The target is a T9SS type A sorting domain-containing protein from Flavobacterium.

Target sequence: YGYYYGGKTCAITVPGGTPEPTPVDFTRDAVSDSPLANEFTAVAYPNPFNDSFNLDIKGNHTAPVQVTVYDMMGRLLESNTITVDQANNTNIGANYPTGVYNVVVTQGEEVKMVRVVKQ

Starting minibinder sequence: GLSKKELFALLVRLIAIPILMFFIREEEEFDVRVKNLPKGISEDEVFRRVKAIMRRNIRDAFGNSVKVSFEKIKVGMDLSMRVKRSGSHQ

Predicted structure:
Amino acid sequence: YGYYYGGKTCAITVPGGTPEPTPVDFTRDAVSDSPLANEFTAVAYPNPFNDSFNLDIKGNHTAPVQVTVYDMMGRLLESNTITVDQANNTNIGANYPTGVYNVVVTQGEEVKMVRVVKQ
Amino acid sequence: GLSKKELFALLVRLIAIPILMFFIREEEEFDVRVKNLPKGISEDEVFRRVKAIMRRNIRDAFGNSVKVSFEKIKVGMDLSMRVKRSGSHQ
Repeated sequence: YGYYYGGKTCAITVPGGTPEPTPVDFTRDAVSDSPLANEFTAVAYPNPFNDSFNLDIKGNHTAPVQVTVYDMMGRLLESNTITVDQANNTNIGANYPTGVYNVVVTQGEEVKMVRVVKQ
Repeated sequence: GLSKKELFALLVRLIAIPILMFFIREEEEFDVRVKNLPKGISEDEVFRRVKAIMRRNIRDAFGNSVKVSFEKIKVGMDLSMRVKRSGSHQ
């Protein structure tokens, strides 16, 4: 899996895929953007935080979520698989220096990014 | 290997996460191009899901002050997206 940054263009190349000169598809996106069956949301609190923060994730309670924290340089700091219920009882960031962090929460095809600030 | 549903979800995450992490905050306008999309995967469905994810995350982060538009370029799979931050954007 790879991607590149070239000025104002982000290029993502899917391994094993084959570009082909297929018939041109001019079909516009229909308004049939099907609403998701359930709304997937995540917030972090407190934000900013001084010691640690918790997540409040609303999603499918029967499936795990993956919580991944990156610093502003894109370095992976931690990655955990937790239940939605465990999110309310998990403190994150106690060991982090002052700074800005990106918290990415995924469940299946749902993706939510929350930016948090440690003071 | 992966079921069709699992492969679709993986591709959507593969596209959406780098955009959210690296590009949407850094540029007011940028293009995203996805190359070598596997045969049998609908690029329209991938675009729709990525678009929904981006709109939700931008709305949650910036409210209505950031607008997102998408333009598809048909040579392989290219996603073109414009992000304008701020409703008082000049």

Every structure and every verdict on binding here was predicted by computer, and none was measured.

The first variant, F8I/R13M/I15V/R49E, ranked far below the starting design, our initial baseline, and could not be placed on the target with confidence. The binder's R13 had lain against target T106 and V111 and hydrogen-bonded to the G108 backbone, which methionine's side chain cannot do. Binder F8 and R49 had both met target E109, so R49E put a like charge where a salt bridge had been, while I15V shortened a contact with target I12. Any of these could have contributed.

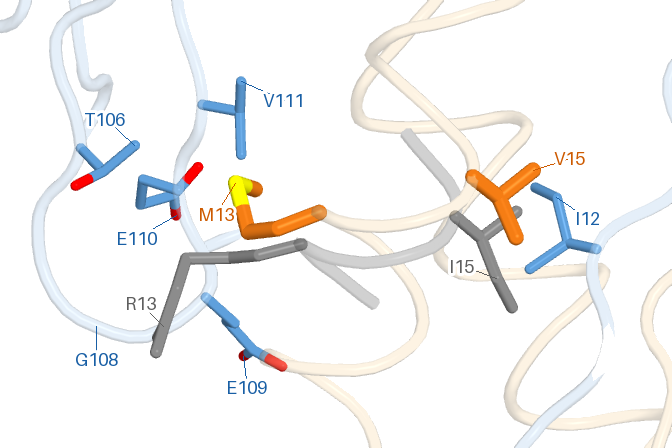
R13M and I15V laid onto the earlier pose near target I12, T106, G108 and V111, with old side chains gray, new ones orange and target residues blue. The close-ups each come from a single predicted structure, whose polar contacts are dashed; the description keeps to bonds found in a majority of the models.

E27K/F30N ranked about level with the baseline and was not kept. On the binder's first strand, F30 had rested against target K8, which the smaller asparagine only grazed, and loop position 27 lost its faint contacts. The pose shifted, bringing binder I24 to target M113 and binder R25 to target M72, so gains may have offset losses.

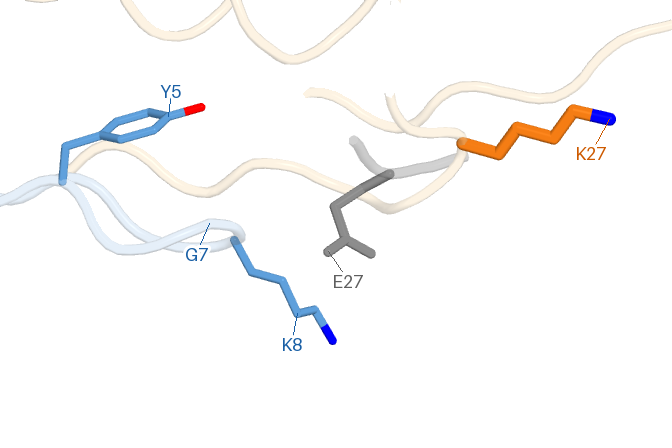
E27K, with target Y5, G7 and K8.

L14V/F22W/F23W/P38V was computed to be strongly unfavorable, and no reliable complex emerged. In the binder's first helix, L14 had touched target I12, F22 had touched G74, and F23 had touched Y5 and C10. The binder's loop residue P38 had sat against target V14. Shrinking one helix side chain while enlarging others may have spoiled a close fit.

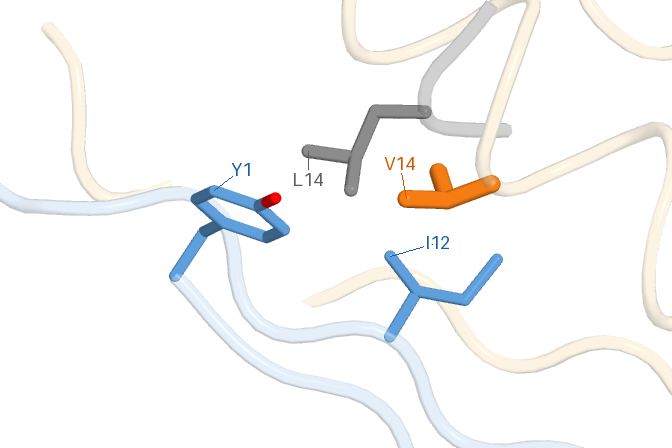
L14V, with target Y1 and I12.

Next came V12I/E29S/V34L/N57R, which ranked much lower and left the binding mode uncertain. Binder positions 12, 29 and 34 had made only marginal contact, but N57, in the second helix, had hydrogen-bonded to the backbone of target V111 and M113. A short amide suits an exposed strand edge, and a long arginine probably could not reproduce that geometry, though it was not tested alone.

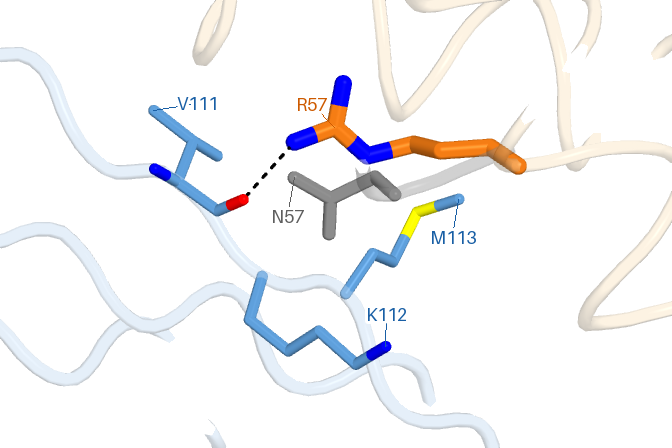
N57R, with target V111, K112 and M113.

I17R/F22W ranked lower, also without a dependable pose. Binder I17 had made a hydrophobic contact with target V104, where a charge would be costly to bury. Tryptophan again added bulk at binder position 22, which had faced target G74, so either edit could have been responsible.

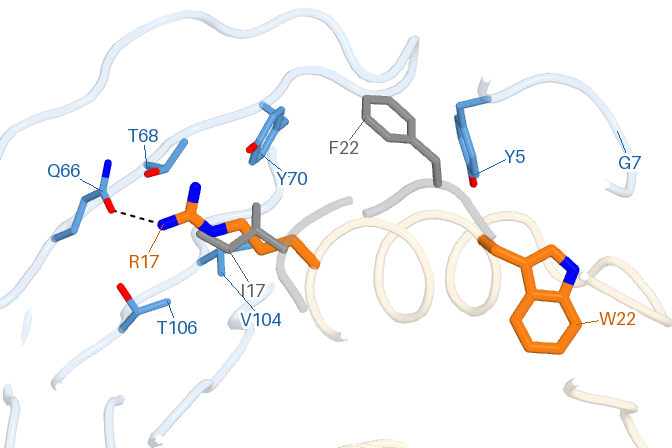
I17R and F22W, with target Y5, G7, Y70, V104 and T106.

For F23Y/K35E, the result was computed to be highly unfavorable, with no trustworthy placement. Tyrosine added a hydroxyl to the binder ring that had lain against target Y5 and C10. Binder K35 had paired with target I12 and V14 through its backbone, which glutamate could also do. That cast some suspicion on the hydroxyl, although the contacts did not settle the matter.

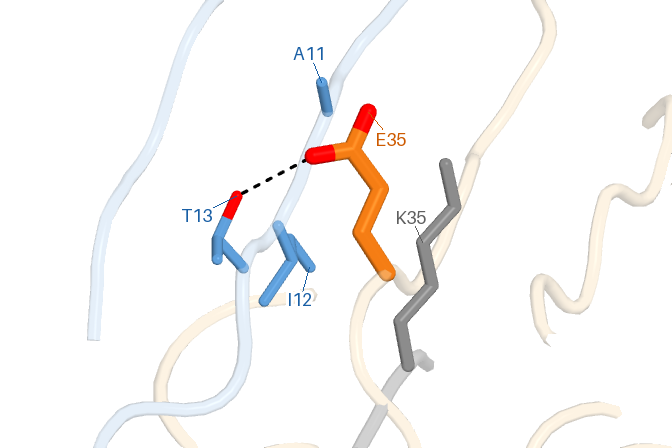
K35E, with target A11, I12 and T13.

F23Q/F30L/E43Q fell below the baseline in rank, and its pose was unresolved. It removed the binder's aromatic rings from beside target Y5, C10 and K8, while binder E43 had had no lasting contact. Putting a polar glutamine at position 23 was a plausible cost.

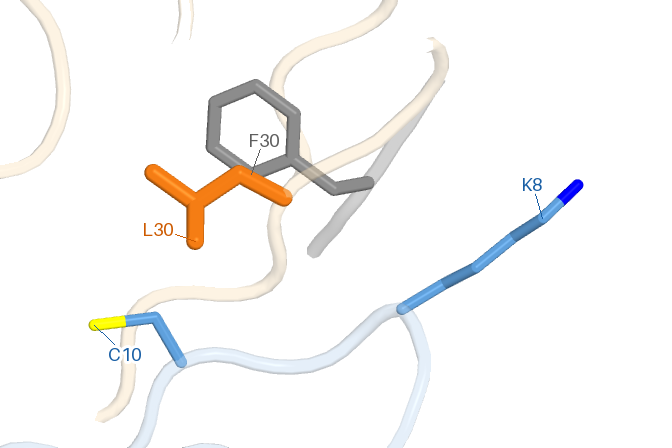
F30L laid onto the earlier pose, with target K8 and C10.

I24V/V46I ranked higher and became the baseline. Neither position, one in each of the binder's first two helices, held on to the target before or after, so direct contacts did not explain the gain. The pose did move, and these modest changes in size may have altered how the helices settled.

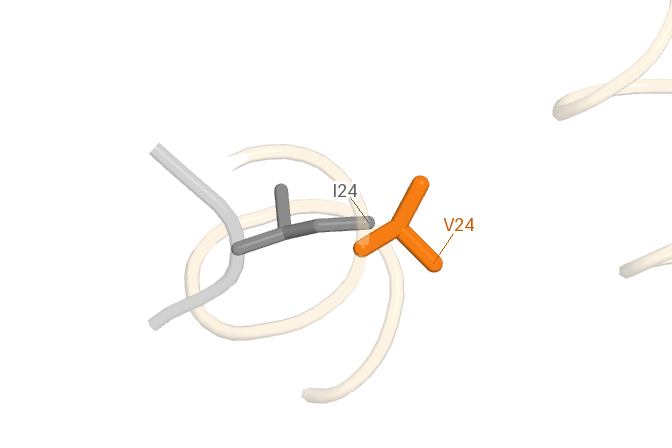
I24V, with no target residue near enough to be drawn.

R55T/N57R/D60K was computed to be very unfavorable, and the complex lost its definition. Binder R55 had only brushed target D33, but N57 had bonded to the target backbone and D60 had formed a salt bridge with target K112. The variant put positive charges at both 57 and 60, beside that lysine, where repulsion would be expected.

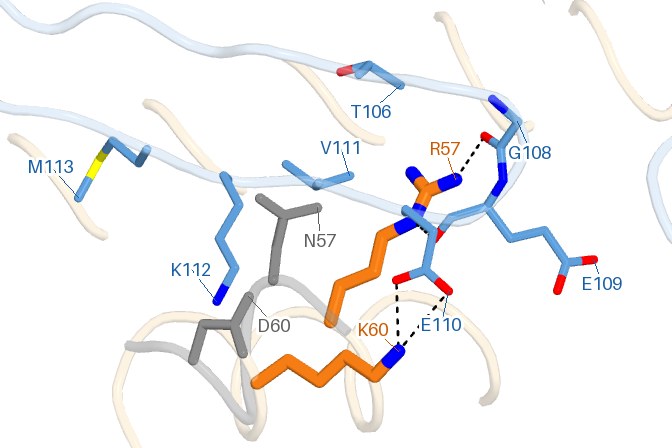
N57R and D60K, with target residues including E110, V111, K112 and M113.

With E26R/I53M/S69G, the rank dropped sharply and no convincing pose remained. Binder I53 had provided a compact hydrophobic contact with target V111, which flexible methionine may have matched poorly. Binder E26 had been just within reach of target R115, making arginine there a possible source of repulsion. Glycine at 69, away from the interface, could have loosened the binder's second strand.

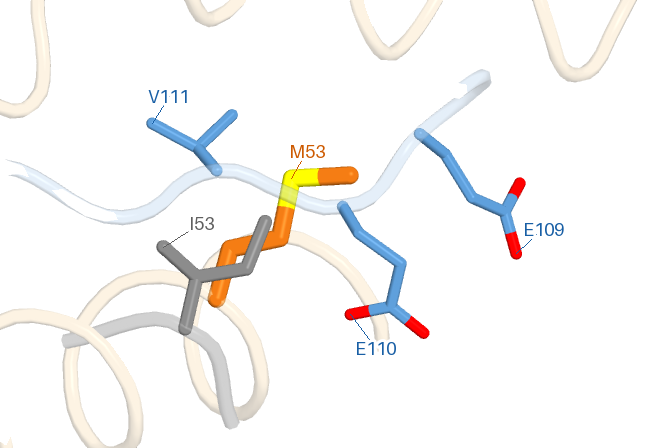
I53M laid onto the earlier pose, with target E109, E110 and V111.

R55V/R56N/N57Q likewise ranked far lower, with no clear way of sitting on the target. The binder gave up R56, which had met target E39 and formed a salt bridge with E110, along with R55 near target D33. Glutamine kept the amide of binder N57 but extended it by a carbon, perhaps too far for the bonds to the target backbone.

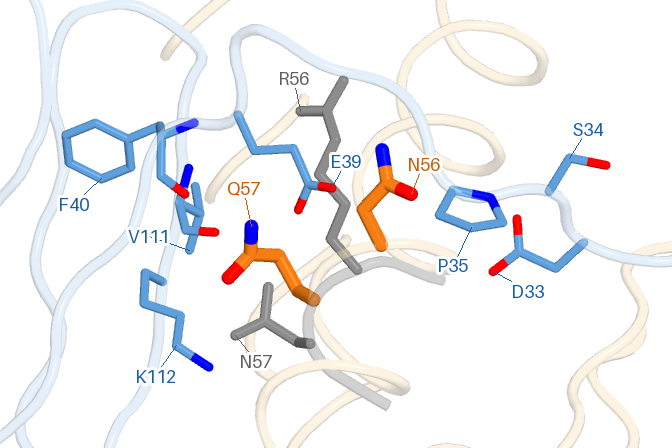
N57Q and R56N laid onto the earlier pose, with target D33, E39, V111 and K112.

L11F/R25M/F30S/R55N was computed to be markedly unfavorable and yielded no credible complex. Binder L11 had fitted against target V14, and F30 against target K8. R25M removed a binder charge close to target R115, which might have been expected to help. Any such benefit was apparently outweighed, possibly by crowding at position 11.

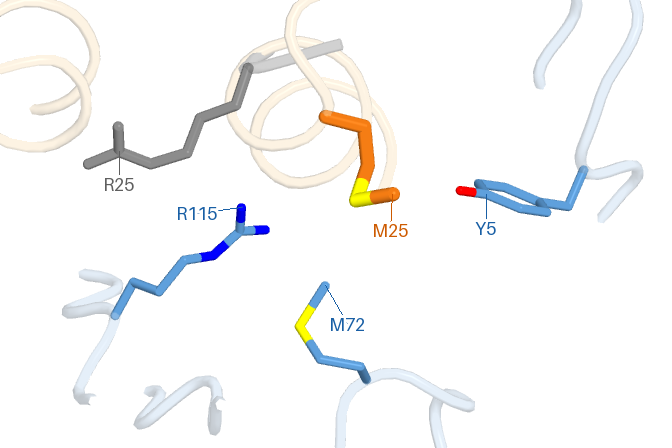
R25M laid onto the earlier pose, with target Y5, M72 and R115.

P38N/R55K ranked far beneath the baseline, its position on the target in doubt. Binder P38 had offered a rigid, nonpolar ring to target V14, and asparagine is both more flexible and more polar. Since lysine preserved the charge at binder position 55, near target D33, the proline seemed the likelier loss.

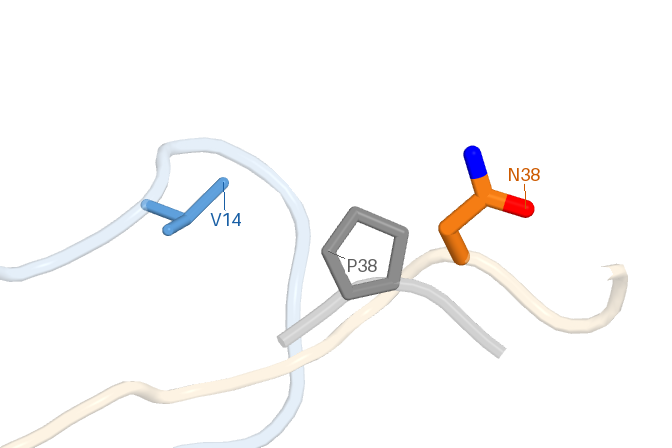
P38N laid onto the earlier pose, with target V14.

F22M/E43P/R56Q/A61L was computed to be favorable, and all its edits were carried forward. As the pose shifted, binder position 22 traded target Y5 and G74 for C10, which a pliable methionine may have reached more easily. Binder L61 came lightly against target M113 and R115, V24 gained contact with M113, and R25 drew away from the like charge of R115. Binder P43 stayed off the interface, and Q56 gave up the salt bridge to target E110. No single edit could be credited, but that bridge was evidently dispensable here.

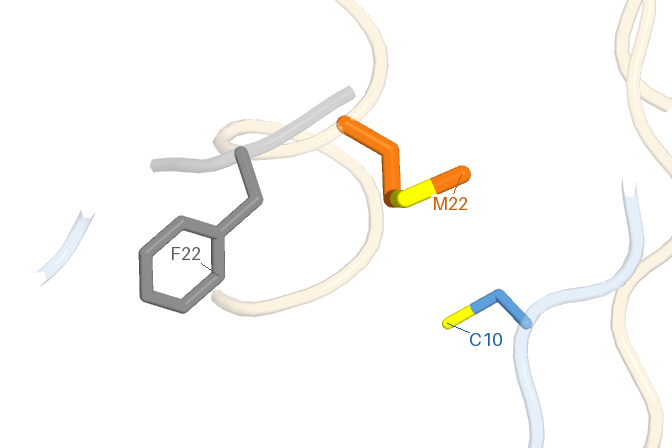
F22M, with the old binder laid onto the new pose and target C10 shown.

Against this baseline, R13E/L61Q ranked much lower and had no settled pose. Glutamate could not donate the hydrogen bond that binder R13 had made to the backbone of target G108, and it brought negative charge toward an acidic part of the target. Glutamine also made binder position 61 polar beside target M113.

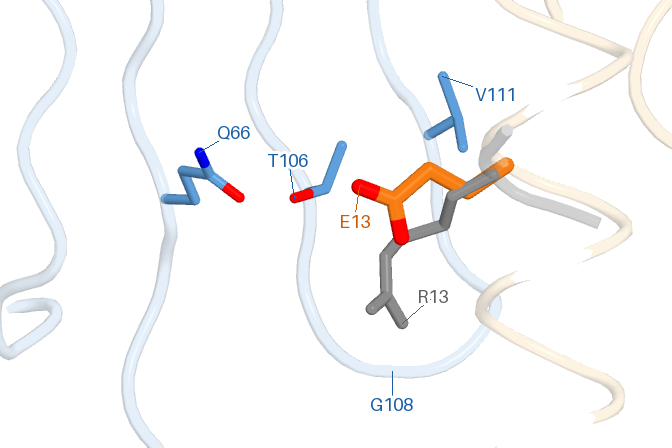
R13E laid onto the earlier pose, with target Q66, T106, G108 and V111.

L2A/E6D/R13I/R82I was computed to be heavily unfavorable, again with an uncertain complex. Binder L2 and E6 had had no persistent contacts, while R82, on the third strand, had touched target Y4. Isoleucine at binder position 13 lacked both the reach and the hydrogen-bond donors with which arginine had engaged target T106 and G108.

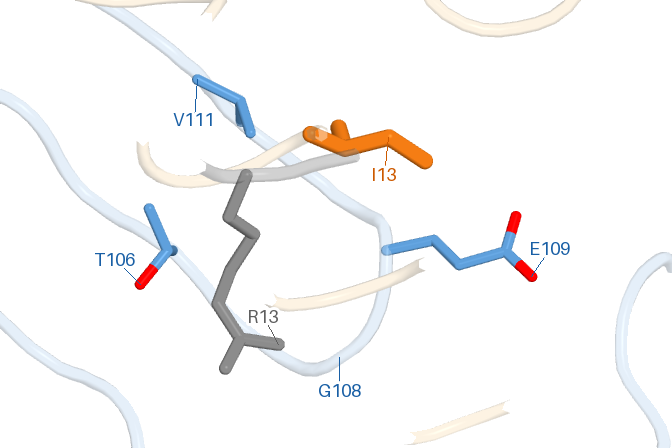
R13I laid onto the earlier pose, with target T106, G108, E109 and V111.

A steep fall in rank followed F30D/D31A/K35L/R49N, and the binder could not be reliably positioned. Binder D31 and K35 had paired through their backbones with the target stretch from K8 to V14. New side chains need not break such bonds, but they can change a strand's stability. The binder also lost the F30 ring beside target K8 and the salt bridges from R49 to target E109 and E110.

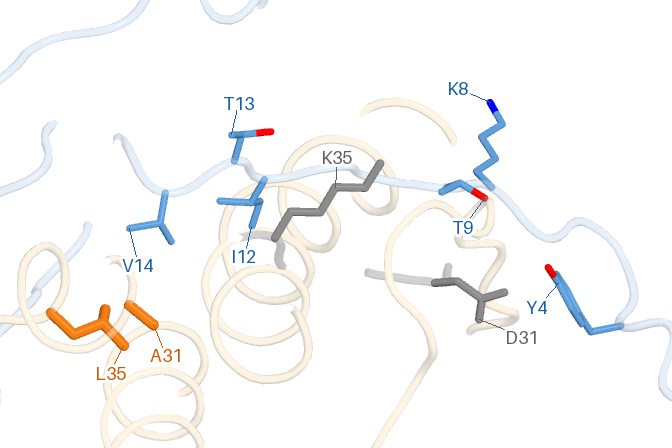
D31A and K35L laid onto the earlier pose, with target Y4, K8, I12, T13 and V14.

K35E/E45R/Q56R ranked above the baseline and replaced it. Binder E35 kept the backbone pairing with target I12 and V14 and added a hydrogen bond to T13. The restored binder R56 regained its salt bridge with target E110 and bonded to the A37 backbone, while R45 skimmed target V31, S32 and D33. In the adjusted pose, binder L14 lay against target I12 and V14. The credit was shared, but the result pointed further toward F23Y as the trouble in F23Y/K35E, although the baseline had since changed.

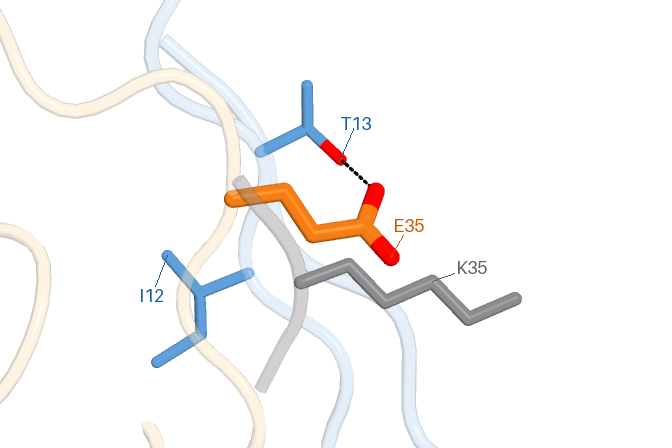
K35E, with target I12 and T13.

R13V/F62M was computed to be strongly unfavorable, with no believable pose. Binder F62 had only just reached target R115, whereas R13 had lain across target T106 and V111 and bonded to G108. Valine could hardly do all that. Every replacement of R13 had now accompanied a large drop, though always alongside other edits.

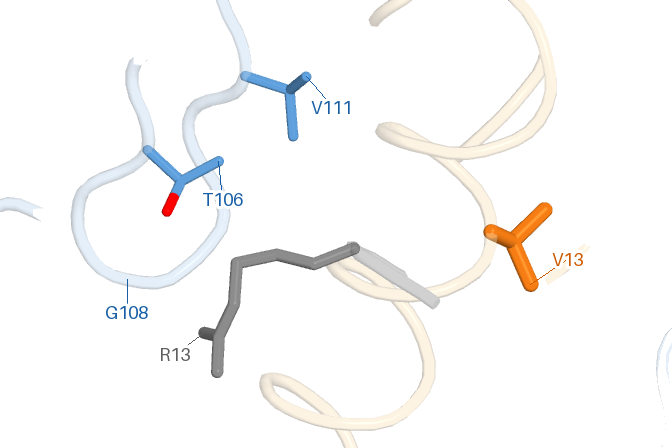
R13V laid onto the earlier pose, with target T106, G108 and V111.

The best design overall was the K35E/E45R/Q56R variant, which differed from the start by F22M/I24V/K35E/E43P/E45R/V46I/A61L. It ranked far higher than the starting design, and its interface was predicted with confidence.

Final sequence: GLSKKELFALLVRLIAIPILMMFVREEEEFDVRVENLPKGISPDRIFRRVKAIMRRNIRDLFGNSVKVSFEKIKVGMDLSMRVKRSGSHQ

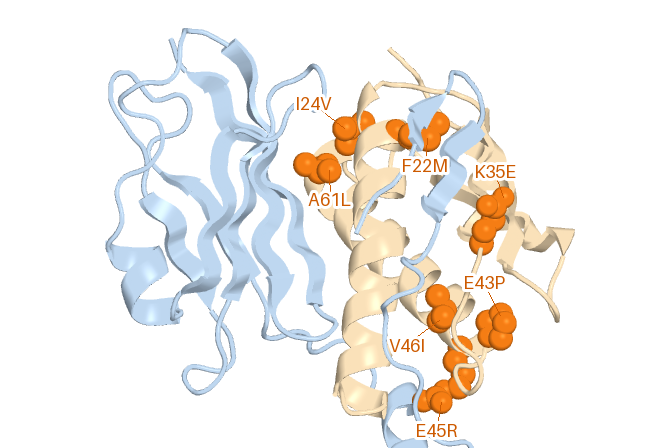
The whole final complex, with the target pale blue, the binder pale orange and side chains that differ from the start as orange spheres.

So what did this target want? The predictions favored a binder strand pairing through positions 31, 33 and 35 with the backbone of target K8, C10, I12 and V14, with E35 also bonding to T13 and P38 resting on V14. Beside it, they favored a hydrophobic helix face: binder L11, L14, I15, P18 and M22 over target V14, I12 and C10, and binder I17, L20, M21 and V24 over target V104, Y70 and M113. In the next helix, nonpolar I53 and L61 covered target V111 and M113.

The favored polar contacts were binder R13 to the backbone of target G108, and the short amide of binder N57 to that of target V111 and M113. Charges were complementary, with binder R49 and R56 facing target E109 and E110, and binder D60 facing target K112.

The predictions argued against replacing binder R13, N57, F23 or P38, reversing the charge at 49 or 60, burying a charge at 17, or putting tryptophan at 22. Each warning came from combined edits, so the evidence was firmest at positions 13 and 57, where different substitutions repeatedly accompanied much lower ranks.